Interviewer: The target is a PadR family transcriptional regulator from Oscillospiraceae: MSIKGSFKKGSLDMLVLALLTSGDKYGYEISQAIGERGSSVLRLPEGSLYPTLYRLEKDGHISSYRKQVGERRMRIYYHLEATGAEKLTELIEEYNAVNEAIQKILSGLGE

The starting minibinder is: SPEELLKELSRKSASAALVFGIMRLRRAARSGKFESIARMVYEEFIKRGLKDEAKVFAGVVKRTARKIAQ

Predicted structure:
């Protein structure tokens, strides 16, 4: 089941950059981690991840390289760059600010 | 929270340590403890042998300091 409604562009950027903090990954790993950790709520159309990776790389936030896996298989791995680490902190701060504002509104309902 | 997760991961990942350090620096910039936190985080990187991360972090410190002065 997929979510109807908007999955904000900034949210996918944040998730991709966050996943790369635990190490370099290839595209399928990133897609699978979002699906697993999103508890099926964040199941992404397969075509949405690679445009995001392209944009993050073009902006300098990540880089890519080919890595041989086994004897004849090559995979494209992604690496978090310094500007990507900075971007991630910005995105997390924005996320926390929105979440805090929402929590304040919701907690006021219980008064 | 994202911060607590990054703090835990920073013990095992150089990239996570860098992100967590930048988060601490940015918080310190807002609270007036910028210089002391910058020095502490940089020294933590050096102590852990994370020289590349220390260099990147120092660059972030310089850029952040310039923004504060403007």
């Amino acid at each position: 089941m997929s979510i109807k409604g908007s999955f904000k562009k900034g949210s996918l950027d944040m998730l991709v950059l966050a996943l790369l903090t635990s190490g370099d990954k290839y595209g399928y790993e990133i897609s699978q981690a979002i699906g697993e950790r999103g508890s099926s709520v964040l199941r992404l159309p397969e075509g949405s991840l690679y445009p995001t990776l392209y944009r993050l790389e073009k902006d300098g936030h990540i880089s890519s390289y080919r890595k041989q896996v086994g004897e004849r298989r090559m995979r494209i791995y992604y690496h978090l760059e310094a500007t990507g680490a900075e971007k991630l902190t910005e995105l997390i701060e924005e996320y926390n600010a929105v979440n805090e504002a929402i929590q304040k509104i919701l907690s006021g309902l219980g008064e | 929270s994202p911060e607590e997760l990054l703090k835990e991961l920073s013990r095992k990942s150089a990239s996570a340590a860098l992100v967590f350090g930048i988060m601490r620096l940015r918080r310190a910039a807002r609270s007036g403890k910028f210089e002391s936190i910058a020095r502490m985080v940089y020294e933590e990187f050096i102590k852990r042998g994370l020289k590349d991360e220390a260099k990147v972090f120092a660059g972030v410190v310089k850029r952040t300091a310039r923004k504060i002065a403007q």

Designer: All structures and outcomes here are computed, not measured.

Interviewer: What comes of changing the binder's methionine 23 to histidine and arginine 26 to threonine, both in helix 2?

Designer: The variant ranks worse, so the starting design remains the parent. There, Met23 rests against the target's Thr89 and Ile92, and Arg26 forms a salt bridge with its Glu93. The variant cannot be placed reliably. Giving up a hydrophobic side chain, a positive charge or both could be responsible.

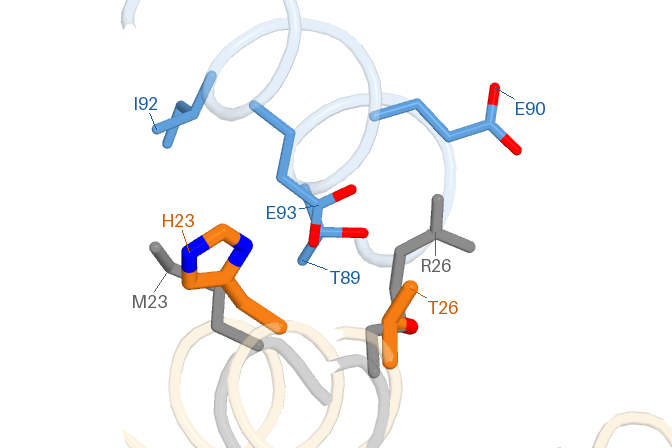
Methionine 23 to histidine and arginine 26 to threonine, overlaid on the parent's pose, with old side chains gray, new ones orange, and target Thr89, Glu90, Ile92 and Glu93 blue. The close-ups each come from a single predicted structure, whose polar contacts are dashed; only those that persist from model to model count as bonds in the text.

Interviewer: And alanine 16 to lysine, in the same binder helix?

Designer: That is predicted to strengthen binding, and the variant becomes the parent. Ala16 only grazes the target's Thr21, whereas lysine lies against Thr21 and Ser22 and hydrogen bonds to the latter. Binder Arg26 also gains a hydrogen bond to target Thr89, though helix 1 loses some packing. Lysine's reach probably helps.

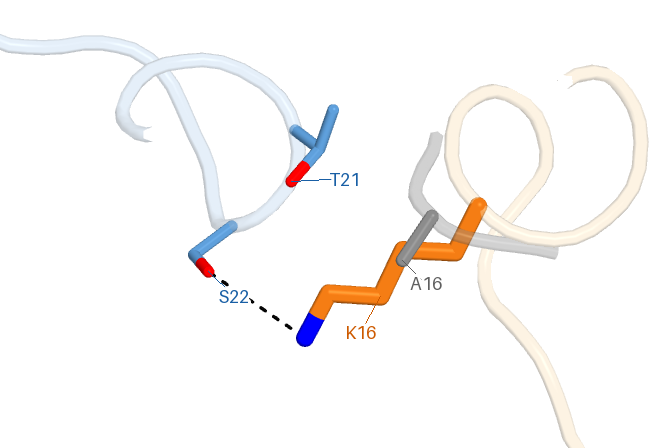
Alanine 16 to lysine, beside target Thr21 and Ser22.

Interviewer: What about serine 13 to threonine, in the loop before helix 2, with methionine 23 to leucine?

Designer: The pair ranks far better and is carried forward. The parent's Ser13 hardly reaches target Thr21, but Thr13 hydrogen bonds to its backbone. Leu23 keeps methionine's contact with target Thr89 and trades Ile92 for Glu93. A better anchored loop or a snugger hydrophobic fit could each contribute.

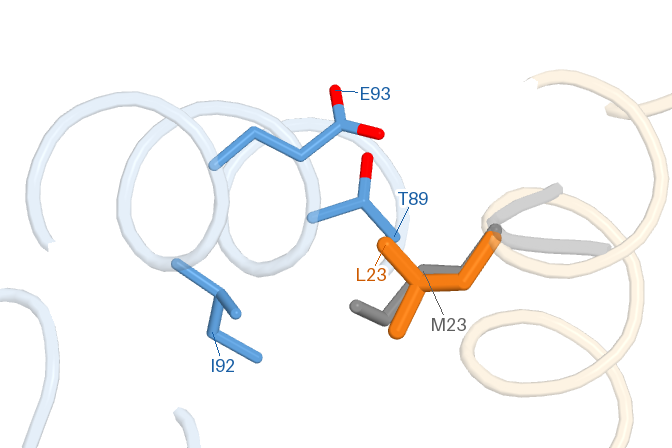
Methionine 23 to leucine, near target Thr89, Ile92 and Glu93.

Interviewer: How does threonine 13 to asparagine fare?

Designer: By the model, this variant is far less likely to bind. Asn13 keeps the hydrogen bond to the backbone of target Thr21, but binder Ser15 loses its packing on that residue, and binder Lys16 its hydrogen bond to target Ser22. In this parent, the cost may fall on the neighbors.

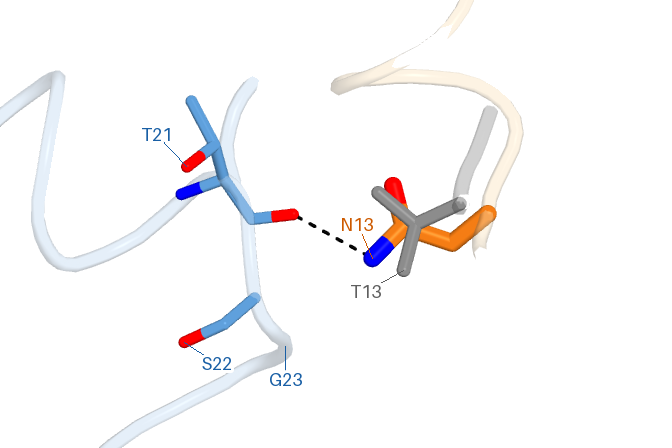
Threonine 13 to asparagine, beside target Thr21, Ser22 and Gly23.

Interviewer: Suppose the binder takes serine 15 to valine in helix 2, plus aspartate 52 to tyrosine and valine 56 to isoleucine in helix 4?

Designer: Binding is predicted to weaken greatly. Val15 still meets target Thr21, Ile56 keeps target Ala82 but loses Glu86, and Tyr52 settles against Ala82, which aspartate only brushed. Binder Thr13 loses its hydrogen bond, and binder Leu18 leaves target Ala82 and Ala85. The added bulk may disturb how the helices sit.

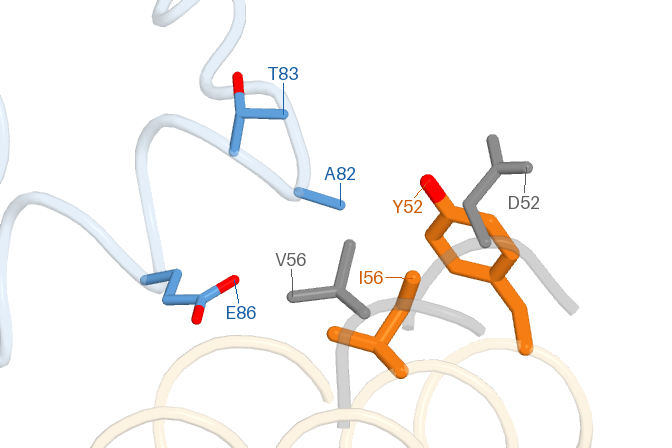
Valine 56 to isoleucine and aspartate 52 to tyrosine, near target Ala82, Thr83 and Glu86.

Interviewer: What of lysine 12 to leucine and threonine 13 to asparagine in the loop, with isoleucine 68 to alanine in helix 4?

Designer: This ranks better and becomes the parent. Asn13 preserves the hydrogen bond to the backbone of target Thr21, while binder positions 12 and 68 make no lasting target contact before or after. Since asparagine alone ranks far worse, one or both companions apparently compensate, but the contacts don't show how.

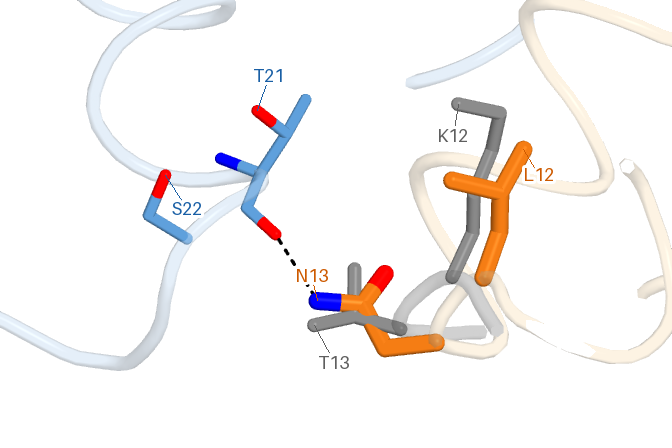
Threonine 13 to asparagine and lysine 12 to leucine, with target Thr21 and Ser22.

Interviewer: What does lysine 16 to arginine do?

Designer: The ranking is about the same, and lysine stays. In this parent, Lys16 leans only on target Thr21. Arginine adds a hydrogen bond there and reaches target Ser22, with no evident benefit. Either long, positive side chain seems to serve.

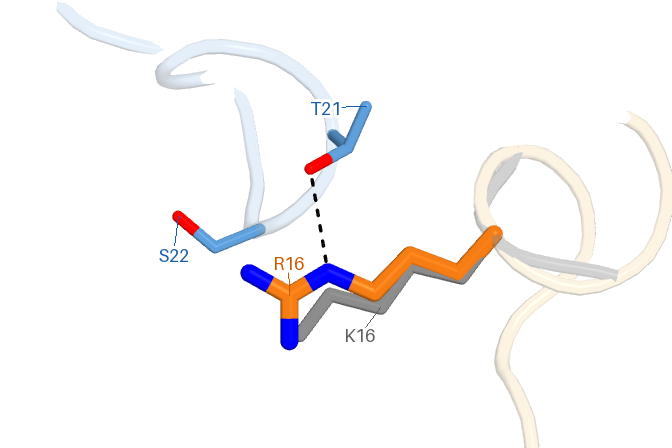
Lysine 16 to arginine, beside target Thr21 and Ser22.

Interviewer: And that mutation together with asparagine 13 to serine and arginine 26 to lysine?

Designer: The combination is predicted to weaken binding. Ser13 retains the loop's hydrogen bond, and Arg16 behaves as before. Lys26 keeps the salt bridge to target Glu93 but lacks arginine's hydrogen bond to target Thr89. Arg16 is neutral alone, so suspicion falls on positions 13 and 26. Arginine's broad tip may span neighboring partners better than lysine's.

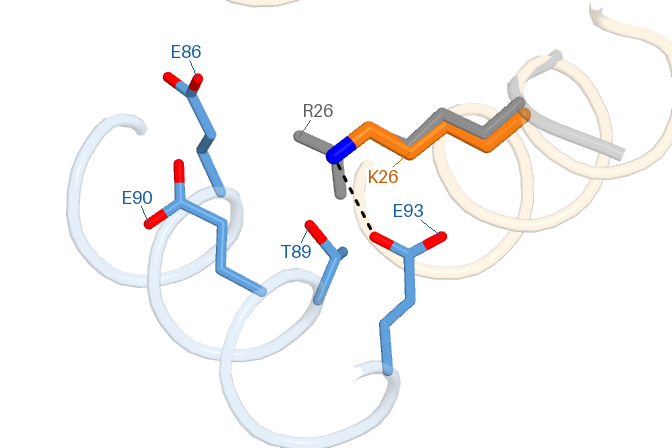
Arginine 26 to lysine, among target Glu86, Thr89, Glu90 and Glu93.

Interviewer: How about serine 15 to alanine, with arginine 39 to lysine in the binder's helix 3?

Designer: It ranks worse. Ala15 touches target Thr21 as serine does, and neither residue at 39 steadily engages the target. Binder Val56 slips off target Thr83. That or the missing serine hydroxyl might matter, but the contacts give no clear cause.

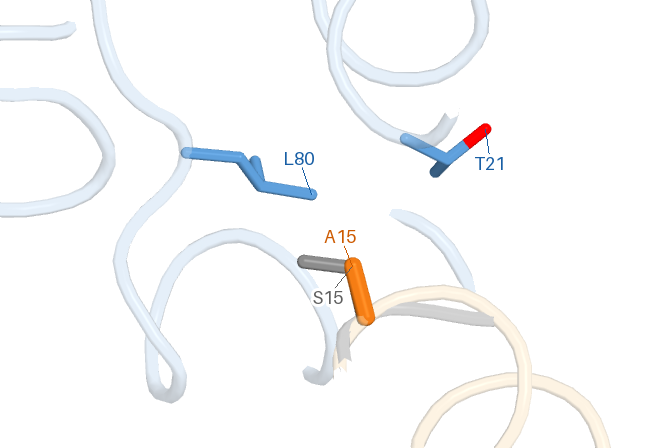
Serine 15 to alanine, with target Thr21 and Leu80.

Interviewer: Take serine 15 to threonine, lysine 16 to glutamate and arginine 26 to leucine, all in helix 2.

Designer: The model finds that variant far less likely to bind, and gives it no dependable pose. In the parent, Ser15 and Lys16 touch target Thr21, while Arg26 links target Thr89 and Glu93. Leucine cannot make those polar links, and removing positive charges while adding a negative one probably suits this glutamate-rich site poorly.

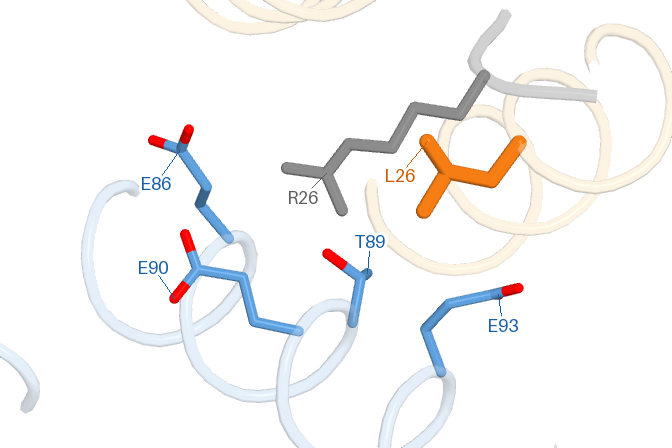
Arginine 26 to leucine, with target Glu86, Thr89, Glu90 and Glu93.

Interviewer: What happens with asparagine 13 to alanine alone?

Designer: Predicted binding is much weaker. Alanine's methyl group cannot replace asparagine's hydrogen bond to the backbone of target Thr21. The position loses steady contact and the binder adopts a different pose, suggesting that this bond helps set its orientation.

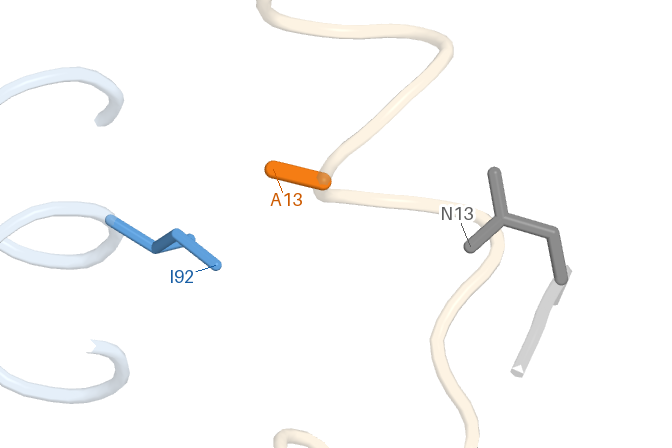
Asparagine 13 to alanine, with the parent overlaid on the new pose and target Ile92 drawn.

Interviewer: And leucine 23 to lysine, in helix 2?

Designer: That ranks far worse. Leu23 lies across target Thr89 and Glu93, while lysine touches only Glu93 and forms no salt bridge. The binder shifts, and its Asn13 and Lys16 lose their hold on target Thr21. Despite the nearby acid, this spot appears to prefer a hydrophobic group against the carbon portions of those side chains.

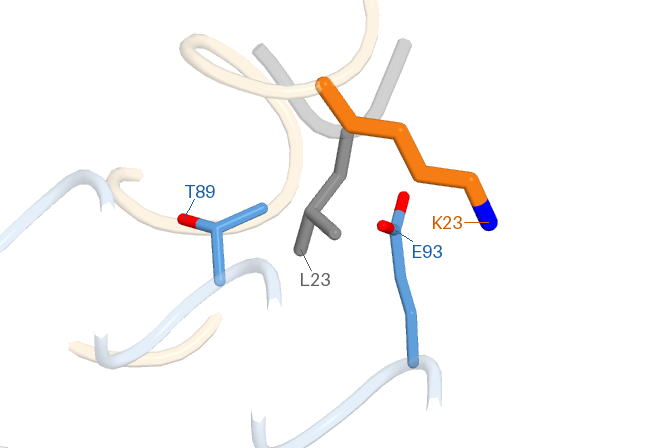
Leucine 23 to lysine, near target Thr89 and Glu93.

Interviewer: In the binder's helix 4, what about valine 56 to histidine?

Designer: The variant is far less likely to bind, by the model. Val56 nestles among target Ala82, Thr83 and Glu86, and with histidine no trustworthy arrangement emerges. A larger, more polar ring may not fit there.

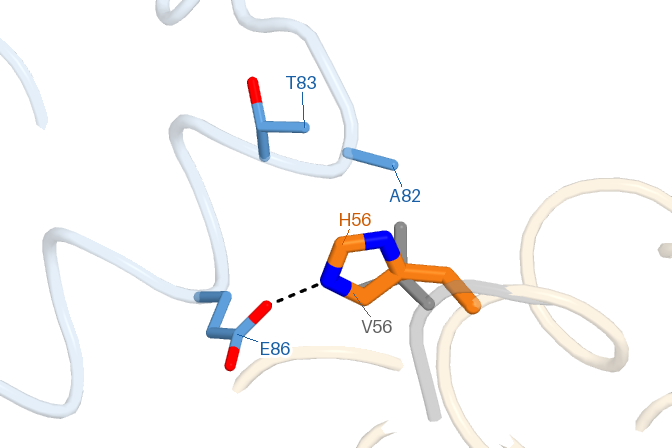
Valine 56 to histidine, with target Ala82, Thr83 and Glu86.

Interviewer: Consider leucine 23 to glutamine, with glutamate 53 to leucine and arginine 63 to tyrosine in helix 4.

Designer: Together they are predicted to weaken binding sharply. Gln23 exchanges leucine's packing for a hydrogen bond to target Glu93. Tyr63 touches target Glu86 but cannot reproduce arginine's salt bridge. Position 53 goes from skimming target Ala82 to resting on Thr21 as the pose moves, and binder Asn13 loses its hydrogen bond. No single mutation can be blamed.

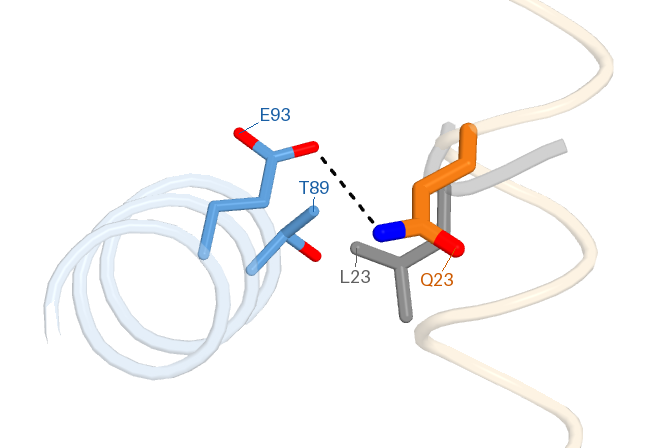
Leucine 23 to glutamine, near target Thr89 and Glu93.

Interviewer: What follows from leucine 23 to glycine?

Designer: It ranks far worse. Without a side chain, the position loses its packing against target Thr89 and Glu93, and a new contact between binder Glu53 and target Ala82 doesn't make up for it. Leucine's bulk seems important, although glycine may also loosen the helix.

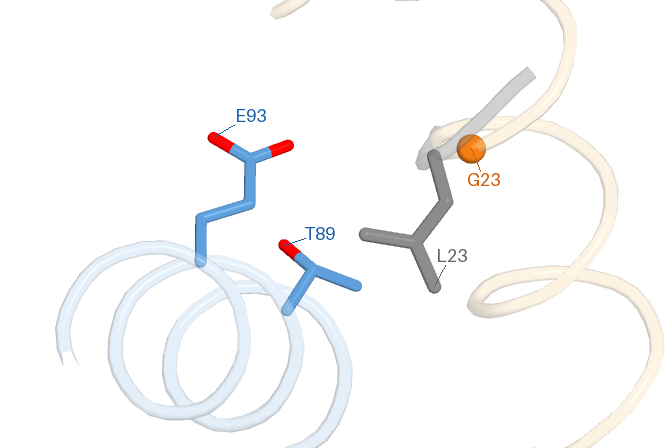
Leucine 23 to glycine, near target Thr89 and Glu93.

Interviewer: And glutamate 3 to arginine in the binder's helix 1, with lysine 51 to leucine and lysine 55 to arginine in helix 4?

Designer: Predicted binding is essentially unchanged, so the parent stays. None of these positions holds a stable contact with the target before or after, which probably explains the tolerance.

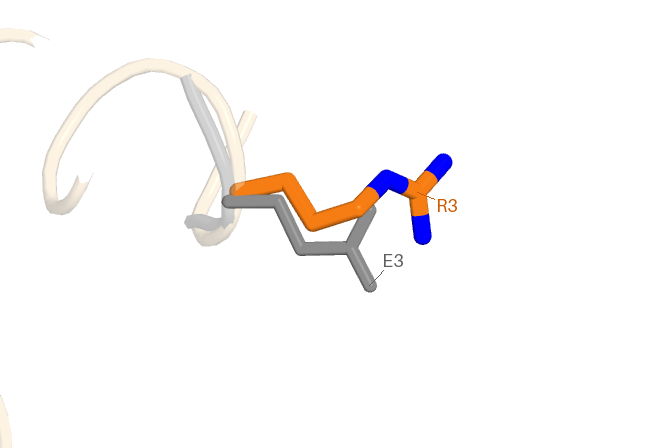
Glutamate 3 to arginine, with no target residue near enough to draw.

Interviewer: Which design is best overall?

Designer: The current parent, which ranks far better than the start. It carries lysine 12 to leucine, serine 13 to asparagine, alanine 16 to lysine, methionine 23 to leucine and isoleucine 68 to alanine, and its interface is predicted with confidence.

Its sequence is: SPEELLKELSRLNASKALVFGILRLRRAARSGKFESIARMVYEEFIKRGLKDEAKVFAGVVKRTARKAAQ

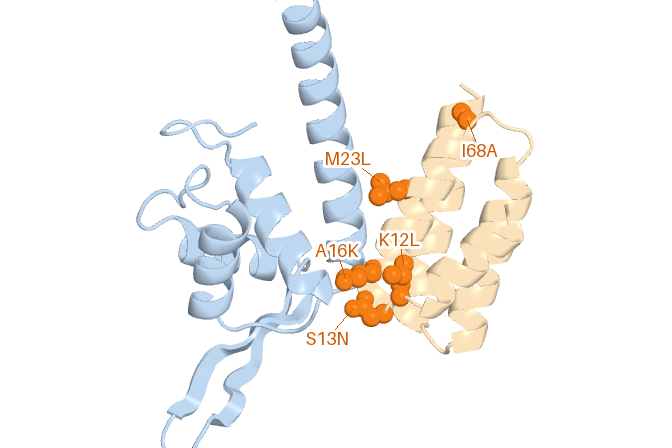
The final complex, with the target pale blue, the binder pale orange and side chains that differ from the start as orange spheres.

Interviewer: So what does this target want from a binder?

Designer: Around target Thr21, the predictions favor a side chain at binder position 13 that can hydrogen bond to the backbone, with threonine or asparagine preferred according to the rest of the sequence. They also favor a long, positive residue at 16. Serine is the safest choice at 15, though its replacements appear only alongside other mutations.

Along the target helix from Ala82 to Glu93, they favor hydrophobic packing from the binder's Leu18, Val19, Ile22, Leu23, Val56 and Val60, with the clearest evidence for leucine at 23 and compact valine at 56. Flanking that patch, binder Arg26 and Arg63 pair with target Glu93 and Glu86, respectively.

The predictions argue against alanine at 13, lysine or glycine at 23, and histidine at 56. Combinations that replace either arginine also rank worse. New contacts deserve caution when they come at the expense of the loop's hydrogen bond or the central packing.